The surface that the binder covers is a stretch of beta sheet, bordered by loops and helices bearing aromatic side chains, together with a strand near the start of the chain. It belongs to a DUF35 domain-containing protein from Alphaproteobacteria, and the binder is a nanobody. Every structure and outcome here is a computational prediction, and none comes from an experiment.

Target sequence: MKEQQSFAPEFEHFYDYARQGELRFPKCESCGRFHWYPMKRCPHCRSEKIGWGQVRRNGTLFSWTVVRHAFDPAFADRLPYMVGLVEFDDAPGVRFVTNLTGADAEAVHIGMELEPVFAASNDPHPLVTFRPARAVDRA

Starting nanobody: QVQLQESGGGLVQPGGSLRLSCAASGTFFMLIFMGWYRQAPGKERELVASILLQGLIQYAESVEGRFTISRDNVKNTLYLQMNSLKPEDTAMYYCRDELAGSWGQGTQVTVSS

The two are predicted to dock like this:
Amino acid sequence: MKEQQSFAPEFEHFYDYARQGELRFPKCESCGRFHWYPMKRCPHCRSEKIGWGQVRRNGTLFSWTVVRHAFDPAFADRLPYMVGLVEFDDAPGVRFVTNLTGADAEAVHIGMELEPVFAASNDPHPLVTFRPARAVDRA
Amino acid sequence: QVQLQESGGGLVQPGGSLRLSCAASGTFFMLIFMGWYRQAPGKERELVASILLQGLIQYAESVEGRFTISRDNVKNTLYLQMNSLKPEDTAMYYCRDELAGSWGQGTQVTVSS
Repeated sequence: MKEQQSFAPEFEHFYDYARQGELRFPKCESCGRFHWYPMKRCPHCRSEKIGWGQVRRNGTLFSWTVVRHAFDPAFADRLPYMVGLVEFDDAPGVRFVTNLTGADAEAVHIGMELEPVFAASNDPHPLVTFRPARAVDRA
Repeated sequence: QVQLQESGGGLVQPGGSLRLSCAASGTFFMLIFMGWYRQAPGKERELVASILLQGLIQYAESVEGRFTISRDNVKNTLYLQMNSLKPEDTAMYYCRDELAGSWGQGTQVTVSS
């Protein structure tokens, strides 16, 4: 059923950690700065010594949007859905792009505390999503 | 707003290769959830390849193994590498920002039989 899915090879370590329930982002071993997306060379100092720093705290919502239209029917079953940029105190500079779940659009706000949800083995994607750290009333 | 400009189309013989580019400019959602579509004369526009959140990639069955989607975050450019081209790949090719719902203007690919 899934045979047409793959992922970009630079995400391999991200996925390996996420399957263990660990959220990690690229962290340069030379300058110590985090970045997103994964890449071969640090965007800050150009070093090729890239490690993976673990985030252990909840994130905060930096920005978000609601997707209400899809051209291809393959994406229509997910409408409407939210995509957010999530920041982390323990990974400064990362703005992680993912789906926001567990609340309607009217219940979220910039600065809201978010917790990660790691996909079960049978979820198609994305592997890591975020939801409000506290339950919110639905509108 | 996201603005998209495709390039790299042209005329090629069967079995040949082309690399399409989609240059993006705009807001913080650039290249996050992107798709390549194509439309042949008299047919509906169809999804060819997409990059989903967190690096997931999907291909239409008709192009899997022959086409490769990729992006360059430094250049803010989405690519479609098309190998082993067939006459049925002849179409106008479009890139789309799936979050914004924006289309590029398209680039023509013609594979002569």

Residues are numbered sequentially along each chain, without an antibody numbering scheme. At the start, the binder's CDR2 loop pairs its backbone with target Ser6 and Ala8, while its Gln54 hydrogen-bonds to target Tyr15, Thr98, Leu127 and Val128. Framework and CDR3 residues gather around target Phe71 and Phe75, and CDR1 reaches target Val97. Each candidate is made from the best design so far, called the parent, and compared with it.

What happens with F33Y in CDR1 and G55K in CDR2?

Result: Computed binding goes down sharply, and the parent stays. Binder Phe33 rests on target Phe75 in the parent, and binder Gly55 shares a backbone hydrogen bond with target Ala8. The candidate cannot be placed reliably on the target. Lysine may not fit where glycine approaches so closely, though the new tyrosine hydroxyl could also be responsible.

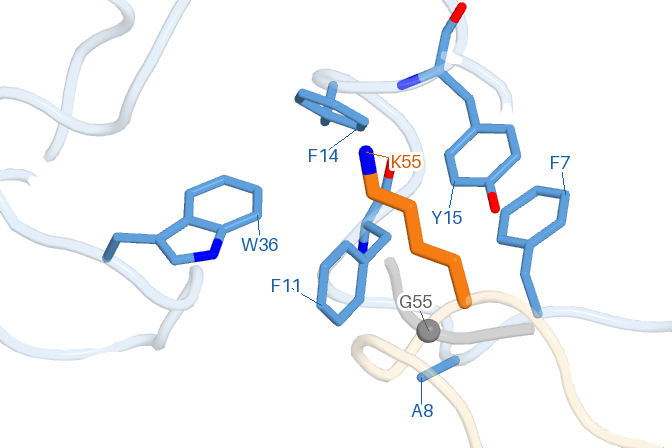
G55K is laid onto the parent's pose near target Ala8, Phe11 and Tyr15, with the old side chain gray, the new one orange and target residues blue. In every panel, a dashed line is a polar contact in that particular model; the text follows the consensus of the predictions, so the two can differ.

How does the design fare with L56F in CDR2 and L99F in CDR3?

Result: It ranks worse, so neither edit is kept. Binder position 56 adds target Phe7, Tyr15 and Leu127 to its contact with His125, and position 99 spreads from target Val83 across the neighboring sheet. However, binder Phe33 and Leu47 leave target Phe75. The larger rings may win their contacts at the expense of the fit elsewhere.

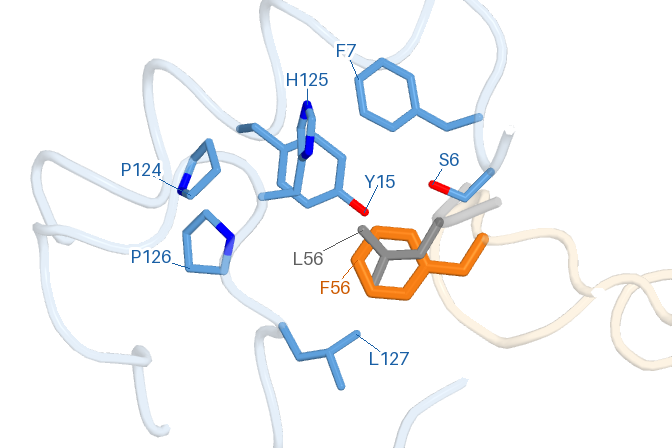
L56F is shown with target Phe7, Tyr15, His125 and Leu127.

What do F28L in CDR1 and I57L in CDR2 do?

Result: The candidate is predicted to bind better and becomes the parent. Binder Phe28 has no stable partner, whereas Leu28 meets target Leu85, as binder Phe29 now does too. Binder Leu57 keeps the backbone bond to target Ser6 and extends its packing from Ala8 to Ser6 and Phe7. Either edit could be improving the nonpolar fit.

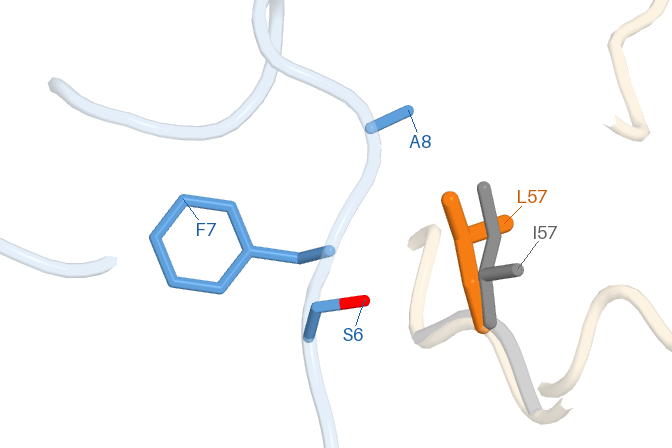
I57L appears beside target Ser6, Phe7 and Ala8.

What if L31Q, L53H and R96P are made together, one in each CDR?

Result: This candidate is far inferior by the score and is dropped. Binder position 31 trades a faint contact with target Tyr37 for one with Val97, position 53 moves from target Thr98 to Val97, and position 96 stays on target Phe71. The whole nanobody shifts, separating its Ile32 from target Val97 and its Leu99 from target Val83. Added polarity or proline's backbone constraint might be the cause.

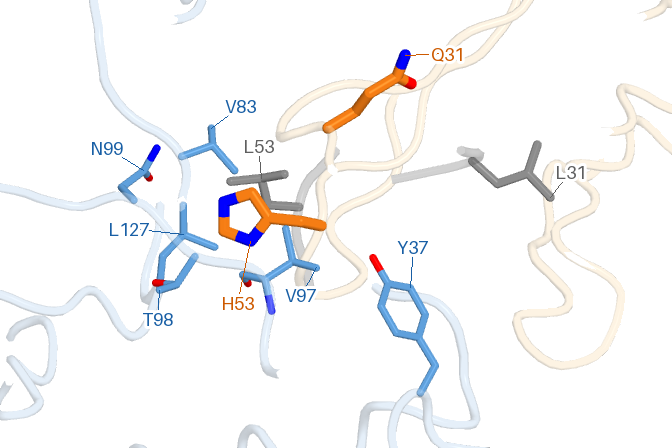
L53H and L31Q are drawn with target Tyr37, Val97 and Thr98.

What comes of pairing I32L in CDR1 with L57Y in CDR2?

Result: The pair is expected to reduce affinity greatly and is not kept. Binder Leu32 retains target Val97 and adds Trp36 and Tyr37. Binder Tyr57 preserves the backbone bond to target Ser6 but no longer lies against Ser6 or Phe7. A bulky ring may suit this strand poorly, although its effect cannot be separated from that of I32L.

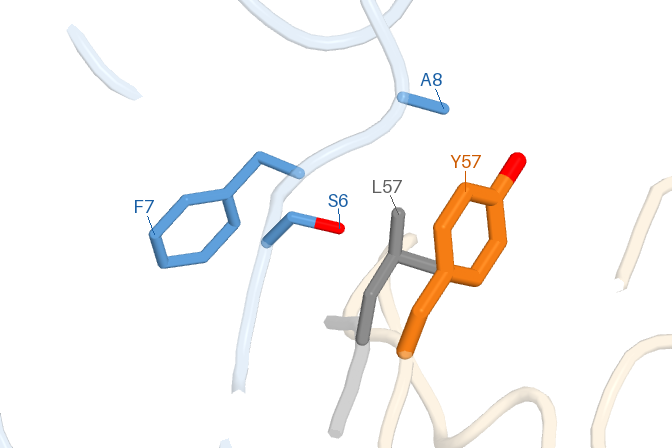
L57Y is shown alongside target Ser6, Phe7 and Ala8.

Does G101L, in CDR3, make a difference?

Result: It ranks much worse, and glycine stays. Neither residue holds a lasting contact with the target, so the contacts do not explain the drop.

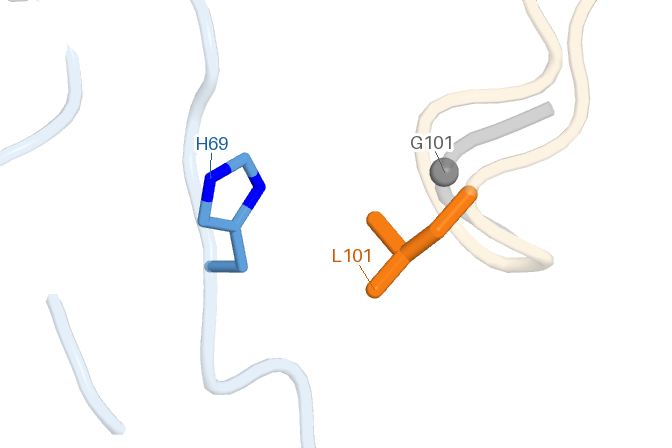
G101L is drawn with target His69.

What is the effect of S50L in CDR2?

Result: Computed binding is about unchanged, and the parent is retained. Binder Ser50 only grazes target Phe75, while leucine settles against the ring. Elsewhere, binder Phe29 gains target Ser63 and binder Leu57 loses its packing against target Ser6, so gains and losses may cancel.

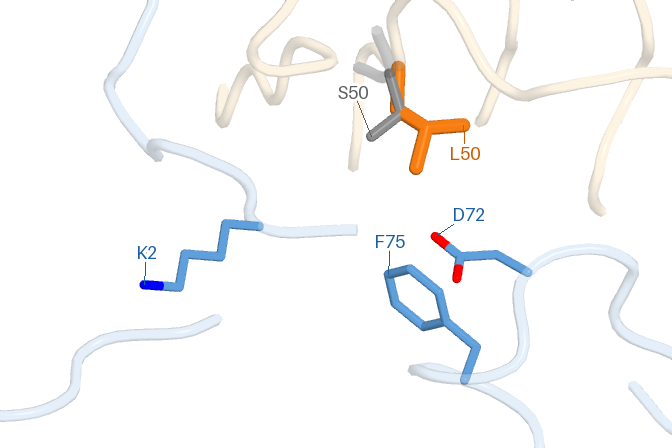
S50L appears with target Lys2, Asp72 and Phe75.

How do L52I and Q58Y, both in CDR2, compare with the parent?

Result: The candidate ranks about level and is set aside. Binder position 52 keeps target Phe75 and adds Asp72. Binder Tyr58 lies against target Asp72 and Pro73, where glutamine only brushes Phe75 and Arg78. The nanobody also moves, taking its Tyr37 and Arg45 off target Phe71, which suggests an exchange between similarly good arrangements.

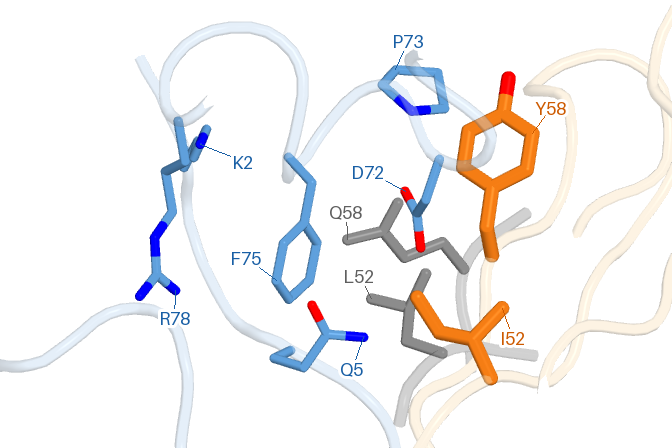
Q58Y and L52I are shown with target Asp72, Pro73, Phe75 and Arg78.

What follows from F29Y and F33V in CDR1, with L99P in CDR3?

Result: The design is predicted to bind worse, so the parent stands. Binder Phe29 covers target Thr65, Val83 and Leu85, whereas tyrosine meets Leu85 and Val97. Binder Val33 loses the contact that phenylalanine makes with target Phe75, and position 99 moves from target Val83 to Val67. Poorer coverage of this hydrophobic surface is a plausible cause, with no single edit isolated.

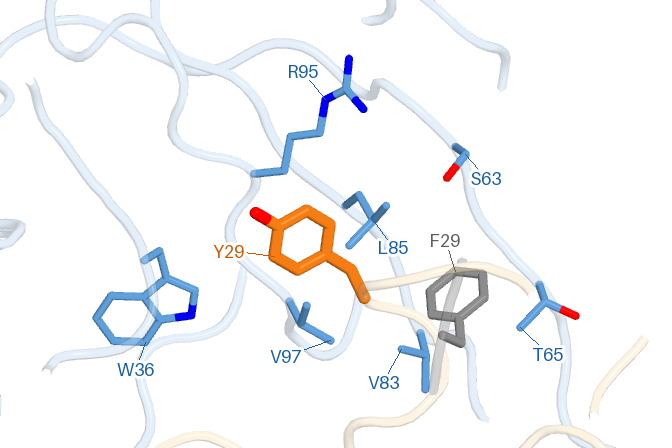
F29Y is drawn among target Thr65, Val83, Leu85 and Val97.

What does Q58K do on its own?

Result: Computed binding goes up, and the edit is carried forward. Glutamine's marginal contacts with target Phe75 and Arg78 give way to lysine lying against Phe75, probably through the nonpolar part of its long side chain. Binder Leu52 leaves that ring, but binder Phe29 gains target Ser63, Trp64 and Gly84, so some of the benefit may be indirect.

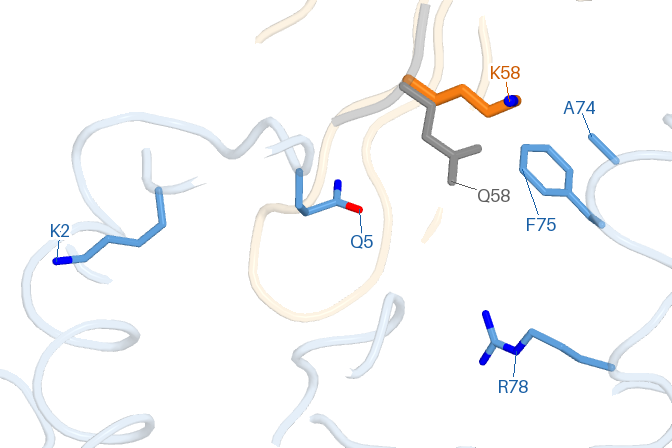
Q58K appears near target Ala74, Phe75 and Arg78.

What happens when L28D and Y59E put acids in CDR1 and CDR2?

Result: The candidate is inferior by the score and is discarded. Binder Asp28 gives up leucine's contacts with target Phe62 and Leu85, a nonpolar patch ill suited to a charge. Binder Glu59 forms a backbone hydrogen bond with target Gln4, where tyrosine has no regular partner, but binder Leu47 loses target Asp72 and Phe75. The losses appear to outweigh the new bond.

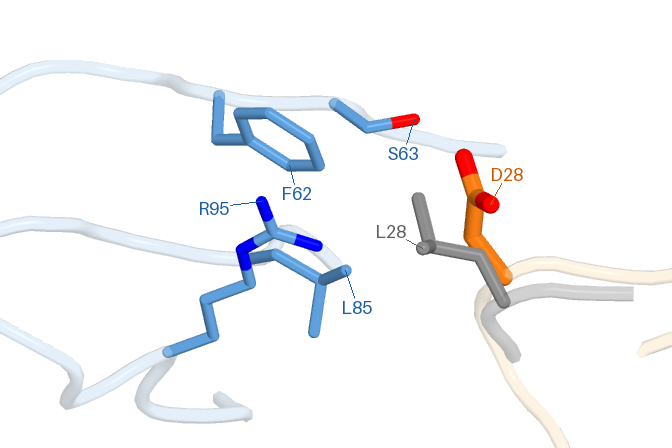
L28D is shown with target Phe62, Ser63, Leu85 and Arg95.

How does L56V in CDR2 turn out?

Result: It is expected to reduce affinity, and leucine stays. In the parent, binder Leu56 nestles among target Gln5, Tyr15, Pro126 and Leu127. Valine merely skims target Ser6, Tyr15 and His125, and is probably too short to fill the space. Since phenylalanine here also belongs to a lower-ranked candidate, shape may matter as well as size.

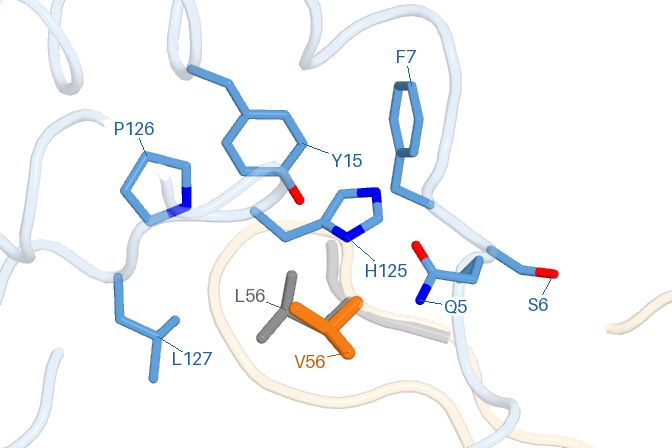
L56V is drawn with target Gln5, Tyr15, Pro126 and Leu127.

What about reversing a CDR3 charge with E98K?

Result: Computed binding goes down, so glutamate is retained. Binder Glu98 leans on target Phe75, while lysine makes only glancing contact with target Phe71 and Asp72. Binder Tyr37 also loses target Phe71. A nearby acid on the target apparently does not compensate for the lost packing.

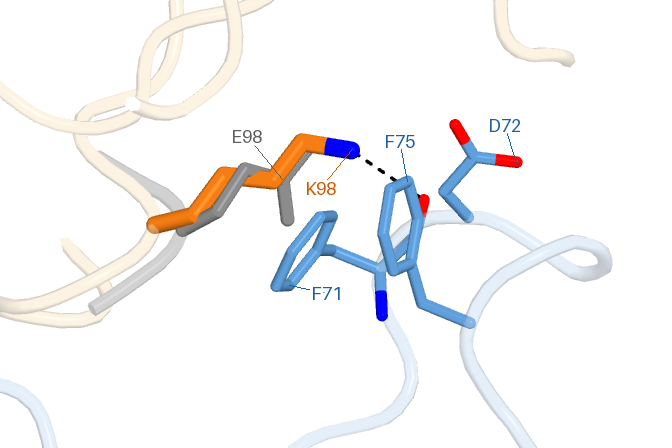
E98K appears beside target Phe71, Asp72 and Phe75.

Where do L31G in CDR1 and S50F in CDR2 leave the design?

Result: It ranks worse, and the parent is unchanged. Glycine removes binder Leu31's light touch on target Tyr37. Binder Phe50 reaches target Phe71, where serine only grazes Phe75. Although binder Lys58 gains a salt bridge to target Asp72, binder Tyr37 and Arg45 lose target Phe71. The new ring may displace them, or glycine may loosen CDR1.

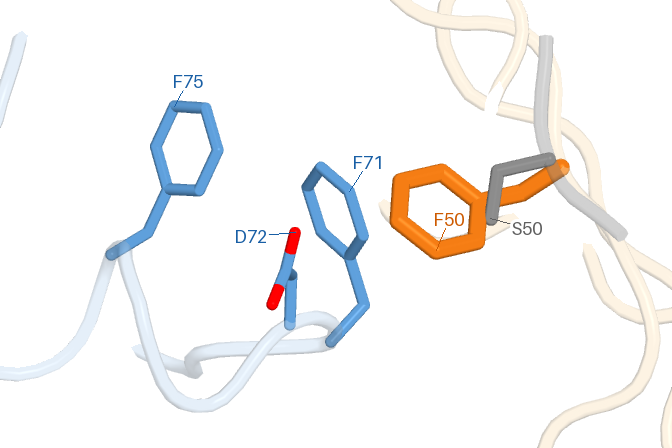
S50F is shown with target Phe71, Asp72 and Phe75.

What is the combined effect of I32V, Y59E and R96I across the CDRs?

Result: The candidate is superior by the score and becomes the parent. Binder Val32 keeps the contact with target Val97, and binder Ile96 offers target Phe71 a nonpolar partner in place of arginine. Binder Glu59 again adds a backbone bond to target Gln4. CDR1 resettles: binder Phe29, Met30 and Phe33 gain target Val97, Trp36 and Val83 respectively, while binder Leu28 leaves target Phe62 and Leu85. Y59E also occurs in a losing candidate, so its bond does not guarantee a gain, and no edit can take sole credit.

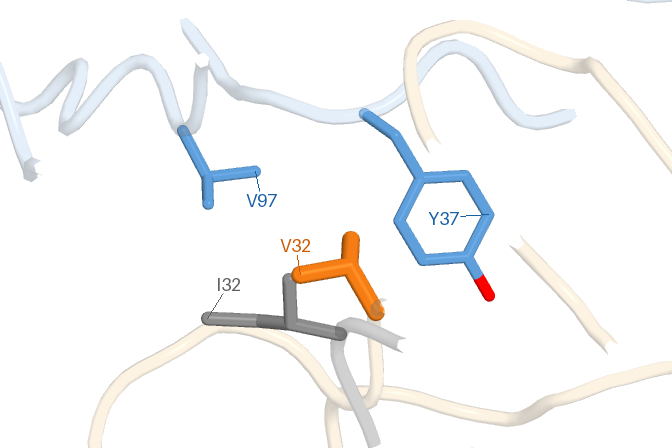
I32V is drawn with target Tyr37 and Val97.

What does G101H do in CDR3?

Result: It is predicted to bind about as well as the parent and is not adopted. Binder Gly101 now lightly touches target Phe71, and histidine rests against both His69 and Phe71 of the target. Binder Glu64 loses its hydrogen bond to target Gln4, perhaps offsetting the gain. In this parent, at least, the position can accept a side chain.

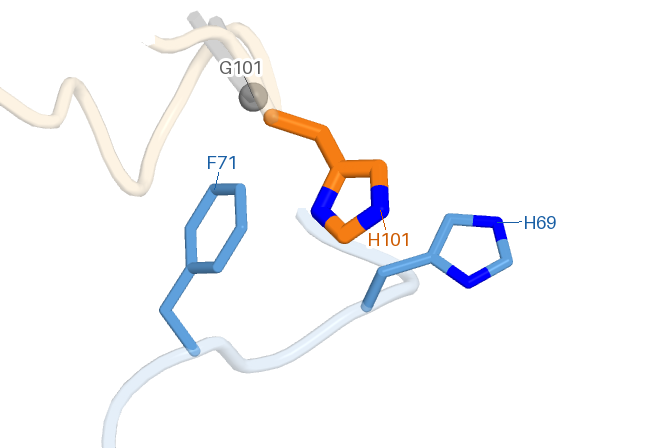
G101H appears with target His69 and Phe71.

The best design overall carries F28L, I32V, I57L, Q58K, Y59E and R96I. It ranks far better than the starting nanobody, and its interface is modelled with confidence.

Final nanobody: QVQLQESGGGLVQPGGSLRLSCAASGTLFMLVFMGWYRQAPGKERELVASILLQGLLKEAESVEGRFTISRDNVKNTLYLQMNSLKPEDTAMYYCIDELAGSWGQGTQVTVSS

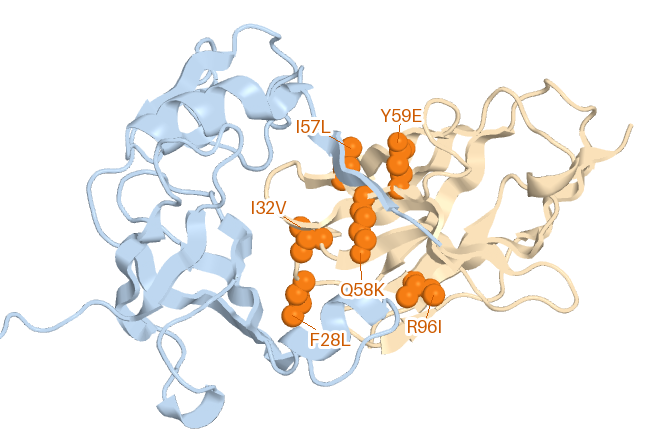
The whole final complex is shown with the target pale blue, the binder pale orange and the side chains that differ from the start as orange spheres.

What does this target want from a binder?

The predictions favor backbone pairing along the target's first residues, with binder Gly55, Leu57, Glu59 and Glu61 bonding to target Ala8, Ser6, Gln4 and Lys2 respectively. Beside this run, they favor leucine at binder position 56 and lysine at 58, which in the final model forms salt bridges with target Glu3 and Asp72. Binder Gln54 supplies further hydrogen bonds, though no edit tests it.

Over the target's sheet, the favored side chains are hydrophobic: binder Phe29, Met30, Val32, Leu53 and Leu99 cover the area around target Val83, Leu85 and Val97. The target's Phe71 and Phe75 are met by binder Phe33, Leu52 and Ile96, along with binder Glu98, which also hydrogen-bonds to the target backbone there.

The predictions argue directly against valine at binder position 56, lysine at 98 and leucine at 101. Less certainly, because these edits come in groups, they disfavor replacing binder Gly55, putting proline in CDR3, or placing aromatic rings at 56, 57 or 99. They give no consistent reward for extra bulk, whose new contacts often come with losses elsewhere.